# Shaping a Helical Minibinder for a DUF5348 Domain

One arginine stands out on this target's binding face: a positive charge beside strands lined with leucine, valine and isoleucine. A binder here has to cover a greasy surface and also answer that charge. The target is a DUF5348 domain-containing protein from *Ferroacidibacillus organovorans*, and the binder is a 79-residue helical minibinder.

Target sequence: MTMYYCDHMDRWCVDTGDTPYWLSCGEGFELCVGKLNLPCRIEFAKGWYIIVNDVALALMEHRRYLITLN

Starting binder sequence: NRLRLRFRGRRARRALLRLNRREQRRRLRRLIRMIMRAMIEEIMEAIRQGKSPEAVRAVAMSYIDDIIHMIMSAPPVAQ

Predicted starting complex, target first:
Amino acid sequence: MTMYYCDHMDRWCVDTGDTPYWLSCGEGFELCVGKLNLPCRIEFAKGWYIIVNDVALALMEHRRYLITLN
Amino acid sequence: NRLRLRFRGRRARRALLRLNRREQRRRLRRLIRMIMRAMIEEIMEAIRQGKSPEAVRAVAMSYIDDIIHMIMSAPPVAQ
């Protein structure tokens, strides 16, 4: 699945193929990097970011991210 | 709604930013090394399976793109 930023909602949405799924602040999922599935959590403070292996990574609003929902 | 989400996420981000920048850099390097190991393993498997040079390159470039974006998304590196 892919998550993307919706600027008029100021939220991240997951394209599930059916209805859009809106991610909530603090929600956990897995970030897909090749064959790796990295546990992460989405957060908001002065901008959206994720926490992966205790590293804060700012989300780039024009980038789509490959994820797996738990 | 936005204001409430900011306050909640603000606390979590603030806790992470209080970590020493040197420690954050170590954690980022550890994460990148983990991803690079996975990339090397997948490249070696693709070669073992007889994949074309173009297919092997595509595997490598996918990982490299993600690595670059992660580095650019991390807190600024101290001089």

The arginine is the target's R63. In the starting model, the binder's D65 and D66 formed salt bridges with it, and the binder's H69 hydrogen-bonded to it. Helix 2 of the binder laid L28, L31, I35 and A38 along the target's V55, V52, N53, V33 and L36. Helix 3 added Y63 near the target's V33, G34 and K35, M70 against its L57, and S73 beside its L57 and A58.

Nobody measured binding for any of these designs; every structure and every effect described here was computed by a structure prediction model. Each round applied one or more substitutions to the reference, meaning the best design up to that point.

## The Y49 edge, K35 and R63

Round 1 combined G9L, E42K and H69R. In the binder, G9 made a backbone hydrogen bond to the target's Y49, E42 lay against its K35, and H69 touched its M60 and R63.

Substitution set G9L, E42K, H69R; predicted standing against the reference: underperforms it, by a wide margin. The reference was kept. L9 lost the Y49 bond, K42 only grazed K35, and the salt bridge from the binder's D65 to R63 disappeared as the pose moved. A likely reason is charge: K42 and R69 each brought a positive group near a positive target residue. The round cannot separate the three edits.

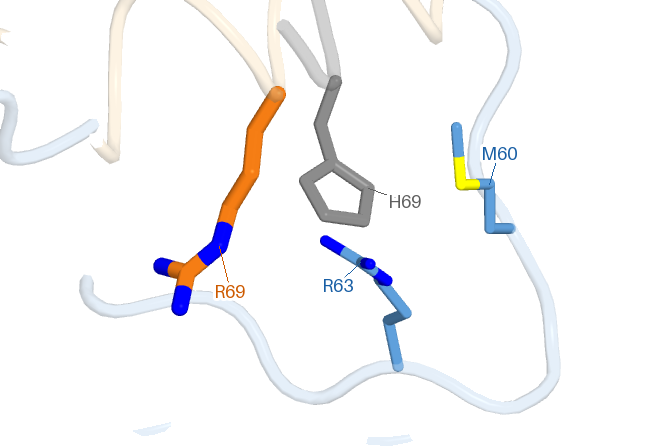
Close-up of H69R, with the old side chain in gray, the new one in orange, and the target's M60 and R63 in blue. Throughout, dashed lines are the polar contacts of just the one model drawn; some don't hold up in repeat predictions, and the text doesn't count them.

## Helix 2 along D54 and V55

Round 2 tested Q24T alone. Q24 sat on helix 2 without a lasting contact to the target.

Q24T: predicted binding held steady versus the reference, which stayed in place. T24 found no lasting contact either. The binder's L28 lost its packing against the target's V55, yet the prediction hardly moved. A position that touched little probably had little to lose.

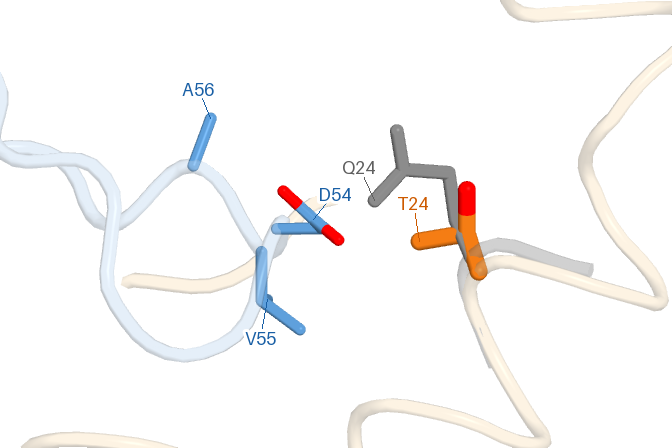
Close-up of Q24T near the target's D54, V55 and A56.

Round 3 joined R13A, R27E and L28I. The binder's R13 lay against the target's A45 and made a backbone hydrogen bond to Y49, R27 lay against D54, and L28 covered V55.

With R13A, R27E and L28I in place, the binder was predicted to underperform the reference, so none was carried forward. A13 lost its contacts, E27 turned from D54 to V55, and I28 stayed on V55. One plausible factor is that E27 placed an acid near the target's acidic D54, though the loss of R13 could matter as well.

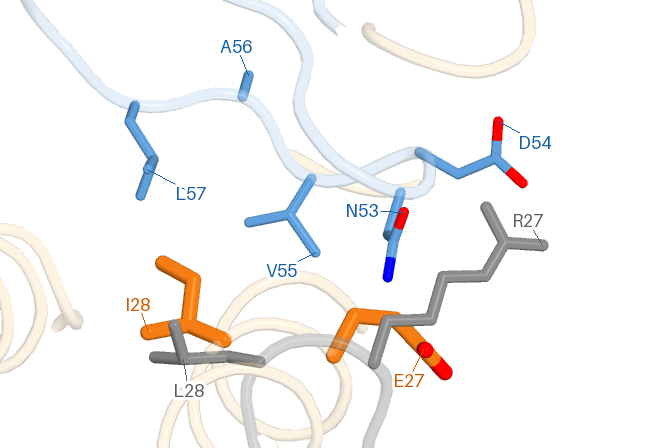
Close-up of R27E and L28I beside the target's N53, D54, V55, A56 and L57.

Round 4 grouped G9T, I35V and M72E. G9 still held its backbone bond to the target's Y49, I35 filled the space by V33 and L36, and M72 brushed M60.

With G9T, I35V and M72E, the predicted affinity of the binder for the target stayed about where it was, and the reference did not change. T9 lost the Y49 bond, V35 kept V33 but not L36, and E72 still only brushed M60. This suggests that the Y49 bond was dispensable, at least in this combination.

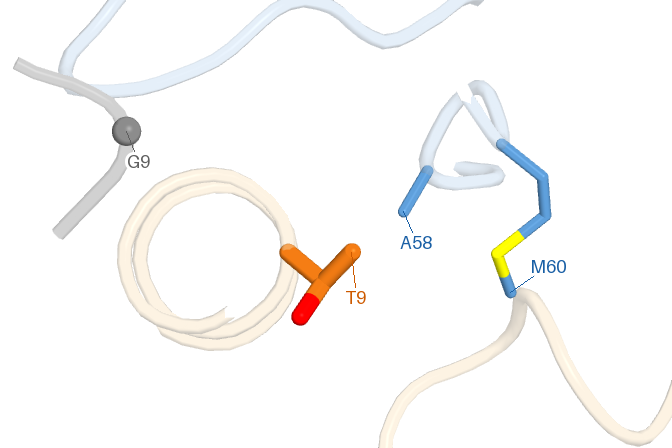
Close-up of G9T near the target's A58 and M60, with the old binder laid onto the new pose.

Round 5 brought R10M, L31V and M70A together. The binder's R10 skimmed the target's F44, L31 covered V52 and N53, and M70 sat on L57.

Think of R10M, L31V and M70A as a predicted downgrade to binding; the reference remained. M10 reached the target's A45, but V31 kept only N53 and A70 merely skimmed L57. The binder's I35 also lost L36. Two shortened side chains probably left the greasy surface less well covered, though their separate shares are unknown.

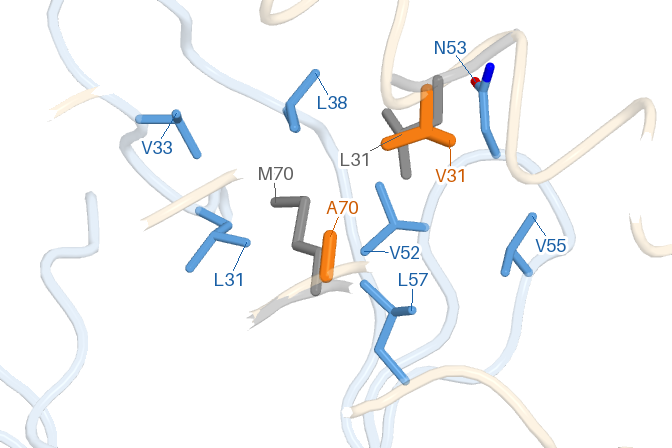
Close-up of L31V and M70A with the target's L31, V33, L38, V52, N53, V55 and L57.

Round 6 set Q24E, R27Q and M34Q together. Q24 had no lasting contact, R27 lay against the target's D54, and M34 had slight contact with L36, L38 and N53.

Substitution set Q24E, R27Q, M34Q; predicted standing against the reference: matches it, so the reference was retained. The pose shifted, Q27 left D54 for a light touch on N53 and V55, and Q34 kept its slight contacts. The binder's L31 gained packing against the target's L38, which may have offset the loss at D54.

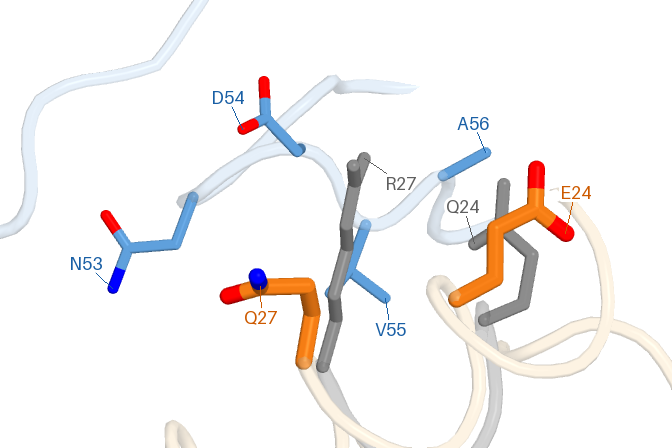
Close-up of R27Q and Q24E by the target's N53, D54, V55 and A56.

## The C-terminal loop beside A56

Round 7 tested P75R alone. P75, in the loop after helix 3, only just met the target's A56.

P75R: predicted binding improved over the reference, and P75R was carried forward. The R75 side chain hydrogen-bonded to the backbone of the target's A45 and lay against Y49, A56 and A58, while its backbone bonded with that of A56. The binder's R2 lost its salt bridge with D10, and L28 lost V55. The longer, polar side chain likely paid its way by reaching surface that proline could not.

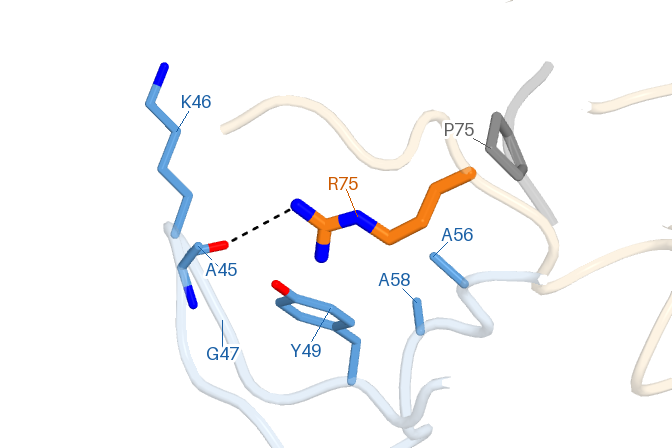
Close-up of P75R among the target's A45, K46, G47, Y49, A56 and A58.

Round 8 combined R10P, M70A, S73N and V77I. R10 now had no lasting contact, M70 sat on the target's L57, and V77 skimmed A56. S73 rested on L57 and hydrogen-bonded to the backbone of A58 through both its side chain and its own backbone.

With R10P, M70A, S73N and V77I in place, the binder was predicted to match the reference, which was kept. A70 still met L57, N73 kept the backbone bond and reached M60, and I77 settled on A56. The binder's L31 and I35 lost contacts with V52, N53 and L36. Gains and losses may have cancelled, but the contacts do not settle it.

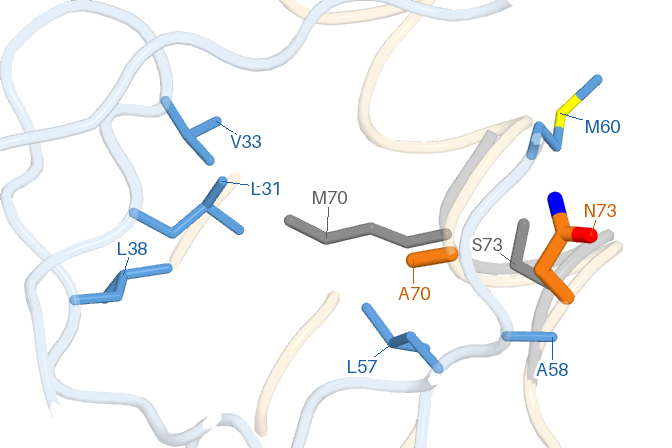
Close-up of S73N and M70A with the target's L31, V33, L38, L57, A58 and M60.

## Helix 3 over V33, L57 and A58

Round 9 joined R27L, L28M, M70R and S73G. The R27 side chain now hydrogen-bonded to the backbone of the target's D54, L28 grazed V55, M70 covered L57, and S73 held A58 as before.

With R27L, L28M, M70R and S73G, the predicted affinity of the binder for the target fell, and by a large margin; the set was dropped. R70 moved to the target's C32 and Y65, M28 took up L57, and G73 gave up the bonds to A58. The salt bridges from D65 and D66 to R63 also vanished as the pose shifted. The loss of polar contacts probably hurt, but four edits came at once.

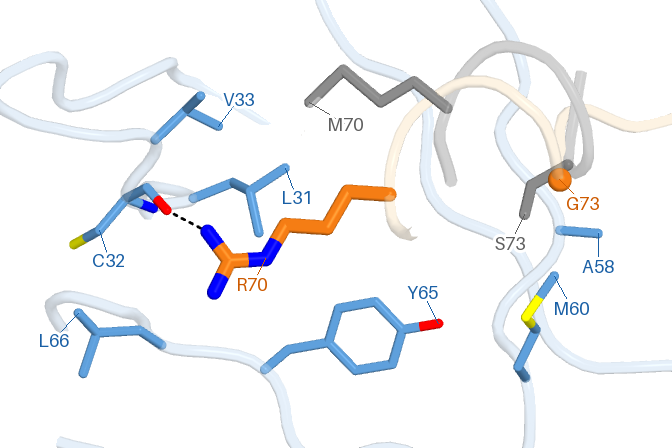
Close-up of M70R and S73G near the target's L31, C32, V33, A58, M60, Y65 and L66.

Round 10 paired R27N with D66M, M70L and S73N. R27, M70 and S73 had the same roles as in round 9, while D66 touched the target's V33 and formed a salt bridge with R63.

Think of R27N, D66M, M70L and S73N as a predicted upgrade to binding; all four were carried forward. N27 stayed against D54, M66 covered L31 and V33, L70 kept L57, and N73 kept the backbone bond to A58 while meeting M60. M66 gave up a salt bridge, but a greasy side chain suits greasy L31 and V33, which may be part of the gain. No single edit can claim it.

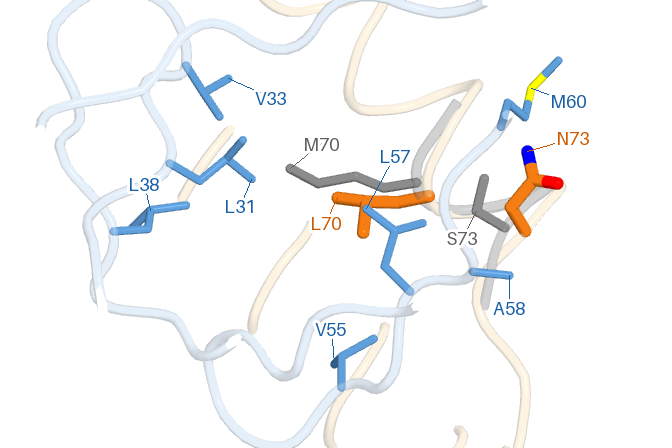
Close-up of S73N and M70L with the target's L31, V33, L38, V55, L57, A58 and M60.

Round 11 tested R6L alone. R6, on helix 1, had touched the target's F44 in the starting model but no longer held any lasting contact.

Substitution set R6L; predicted standing against the reference: matches it, and the reference was unchanged. L6 met nothing on the target, which fits the flat result.

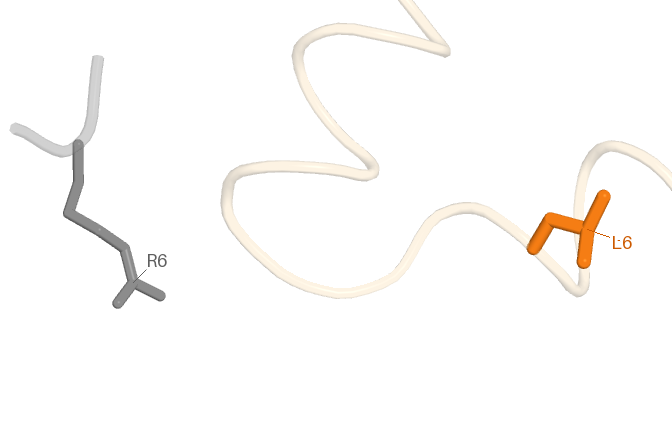
Close-up of R6L, with the old binder laid onto the new pose and no target residue near enough to appear.

Round 12 combined N27Y, M66E and N73M. The binder's N27 lay against the target's D54, M66 against L31 and V33, and N73 bonded to the A58 backbone and met M60.

N27Y, M66E and N73M: predicted binding deteriorated versus the reference, and the set was discarded. M73 spread over L57, A58, L59 and Y65, and Y27 stayed on D54, yet E66 kept only V33. The binder's D65 lost its salt bridge with R63, and Y63 lost V33. An acid in place of M66 on a greasy patch is a likely contributor; wider contact at M73 did not rescue the set.

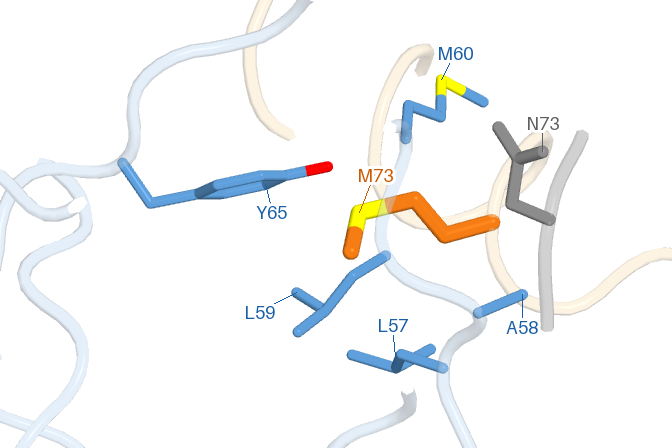
Close-up of N73M beside the target's L57, A58, L59, M60 and Y65.

## The loop end and the core of helix 2

Round 13 tested A74V alone. A74 had only light contact with the target's V55, A56 and L57.

With A74V in place, the binder was predicted to match the reference, and A74 stayed. V74 rested more firmly on V55, and the Q24 side chain gained a hydrogen bond to the backbone of A56. The contacts do not show why these additions brought no predicted benefit.

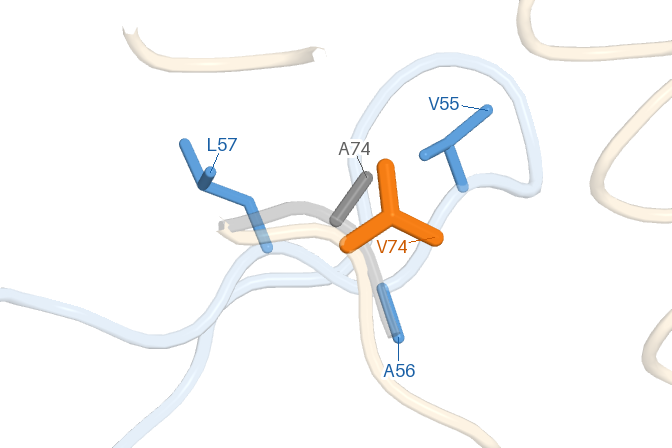
Close-up of A74V near the target's V55, A56 and L57.

Round 14 grouped M34L, S62I and A78P. The binder's M34 lightly met the target's L36, L38 and N53, S62 brushed G34, and A78 had no lasting contact.

With M34L, S62I and A78P, the predicted affinity of the binder for the target rose, and all three joined the reference. L34 kept the same light contacts, I62 also brushed V33, and P78 now rested on A45 and Y49. The new nonpolar contact at P78 is the clearest change and may have helped, though the round does not isolate it.

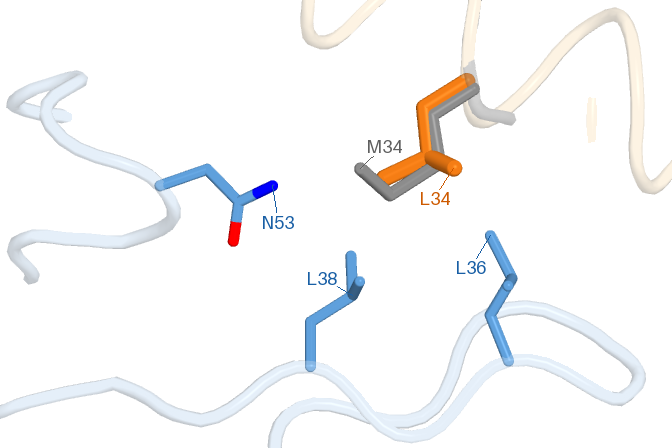
Close-up of M34L with the target's L36, L38 and N53.

Round 15 joined L31V, L34A, E42I and R75A. The binder's L31 covered the target's N53 and V55, L34 lightly met L36, L38 and N53, E42 lay along K35, and R75 bonded to the A56 backbone while resting on A58.

Think of L31V, L34A, E42I and R75A as a predicted downgrade to binding; the reference stood. V31 kept only N53, A34 only grazed L36, and A75 kept its backbone bond but lost A58. I42 still met K35. Trimming several side chains at once probably opened gaps, and N27 and P78 lost contacts too.

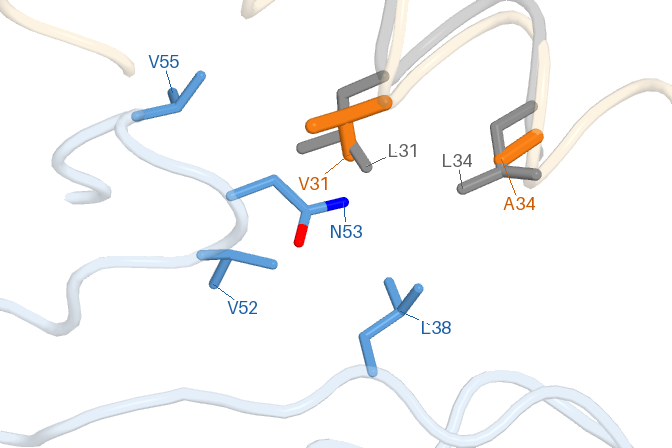
Close-up of L31V and L34A by the target's L38, V52, N53 and V55.

Round 16 tested V77I alone. V77, in the end loop, skimmed the target's I51 and A56.

Substitution set V77I; predicted standing against the reference: matches it, so V77 remained. I77 added only a faint touch on D54, likely too little to matter.

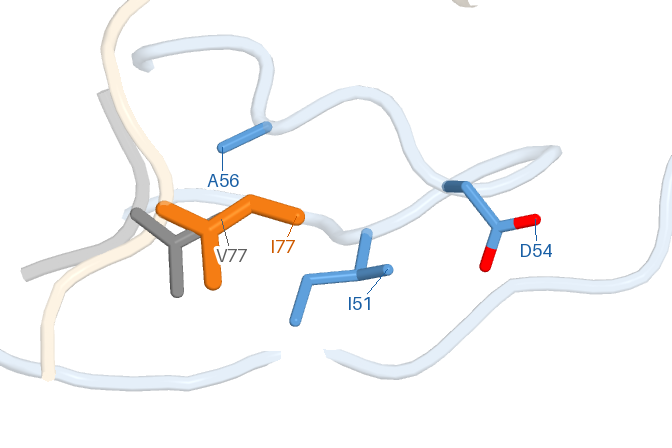
Close-up of V77I near the target's I51, D54 and A56.

Round 17 tested E41D alone. E41, on helix 2, had no lasting contact with the target.

E41D: predicted binding held steady versus the reference, and E41 was kept. D41 had the same charge and likewise met nothing, which fits the result.

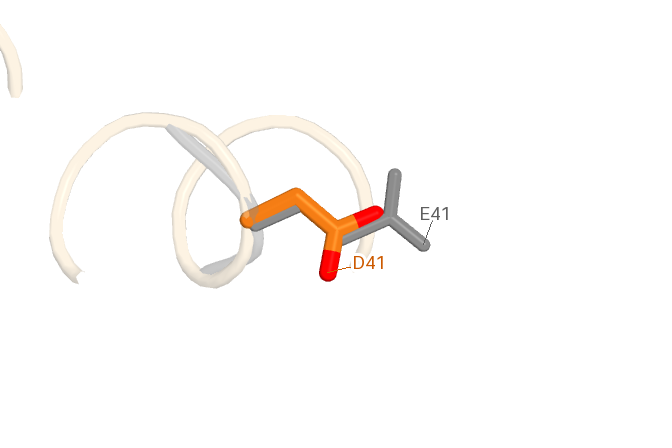
Close-up of E41D, where no target residue lies near enough to appear.

Round 18 combined G9T, I32V and V77I. G9 and I32 now had no lasting target contact, and V77 still skimmed I51 and A56.

With G9T, I32V and V77I in place, the binder was predicted to match the reference, and none was adopted. T9 and V32 stayed out of contact, and I77 touched D54 and A56 only lightly. Little changed at the interface, so a flat result is unsurprising.

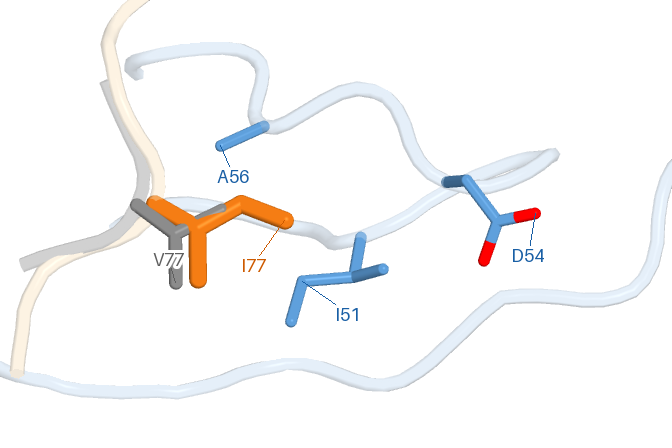
Close-up of V77I with the target's I51, D54 and A56.

## The finished design

The best design was therefore the reference set in round 14. It carried R27N, M34L, S62I, D66M, M70L, S73N, P75R and A78P, and it was predicted to bind far better than the starting binder.

Final binder sequence: NRLRLRFRGRRARRALLRLNRREQRRNLRRLIRLIMRAMIEEIMEAIRQGKSPEAVRAVAMIYIDMIIHLIMNARPVPQ

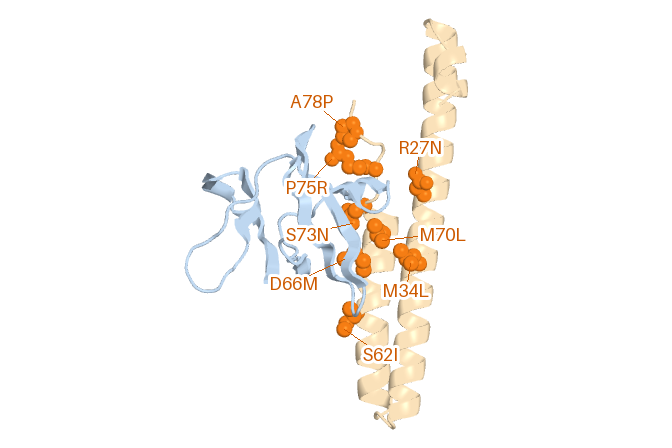
The whole final complex, with the target in pale blue, the binder in pale orange, and side chains that differ from the start shown as orange spheres.

## What this target wants from a binder

The predictions favor a greasy helix 2 face. L31 belongs against the target's N53 and V55, with I35 and A38 near L36; both sets that shortened L31 to valine were predicted to be worse, though never by that edit alone. Position 27, beside D54, did well as asparagine within a winning set. Glutamate, leucine and tyrosine there all appeared in losing sets, while glutamine was neutral in its set.

On helix 3, the predictions favor a nonpolar residue at 66, over the target's L31 and V33, with D65 left to pair with R63. Leucine at 70 suits L57; arginine there came with a large predicted loss, while alanine gave mixed results. Asparagine at 73 kept the backbone bond to A58 and is a sound choice, whereas glycine and methionine both sat in losing sets.

In the end loop, arginine at 75 has the firmest support, because it was tested alone. Proline at 78 is promising but was not isolated. Near K35 and R63, added positive charge is best avoided: keep E42 and H69. Positions 6, 24 and 41 tolerated the single changes tried and offer little leverage, and so did 74 and 77, where a larger side chain added contact but no predicted gain.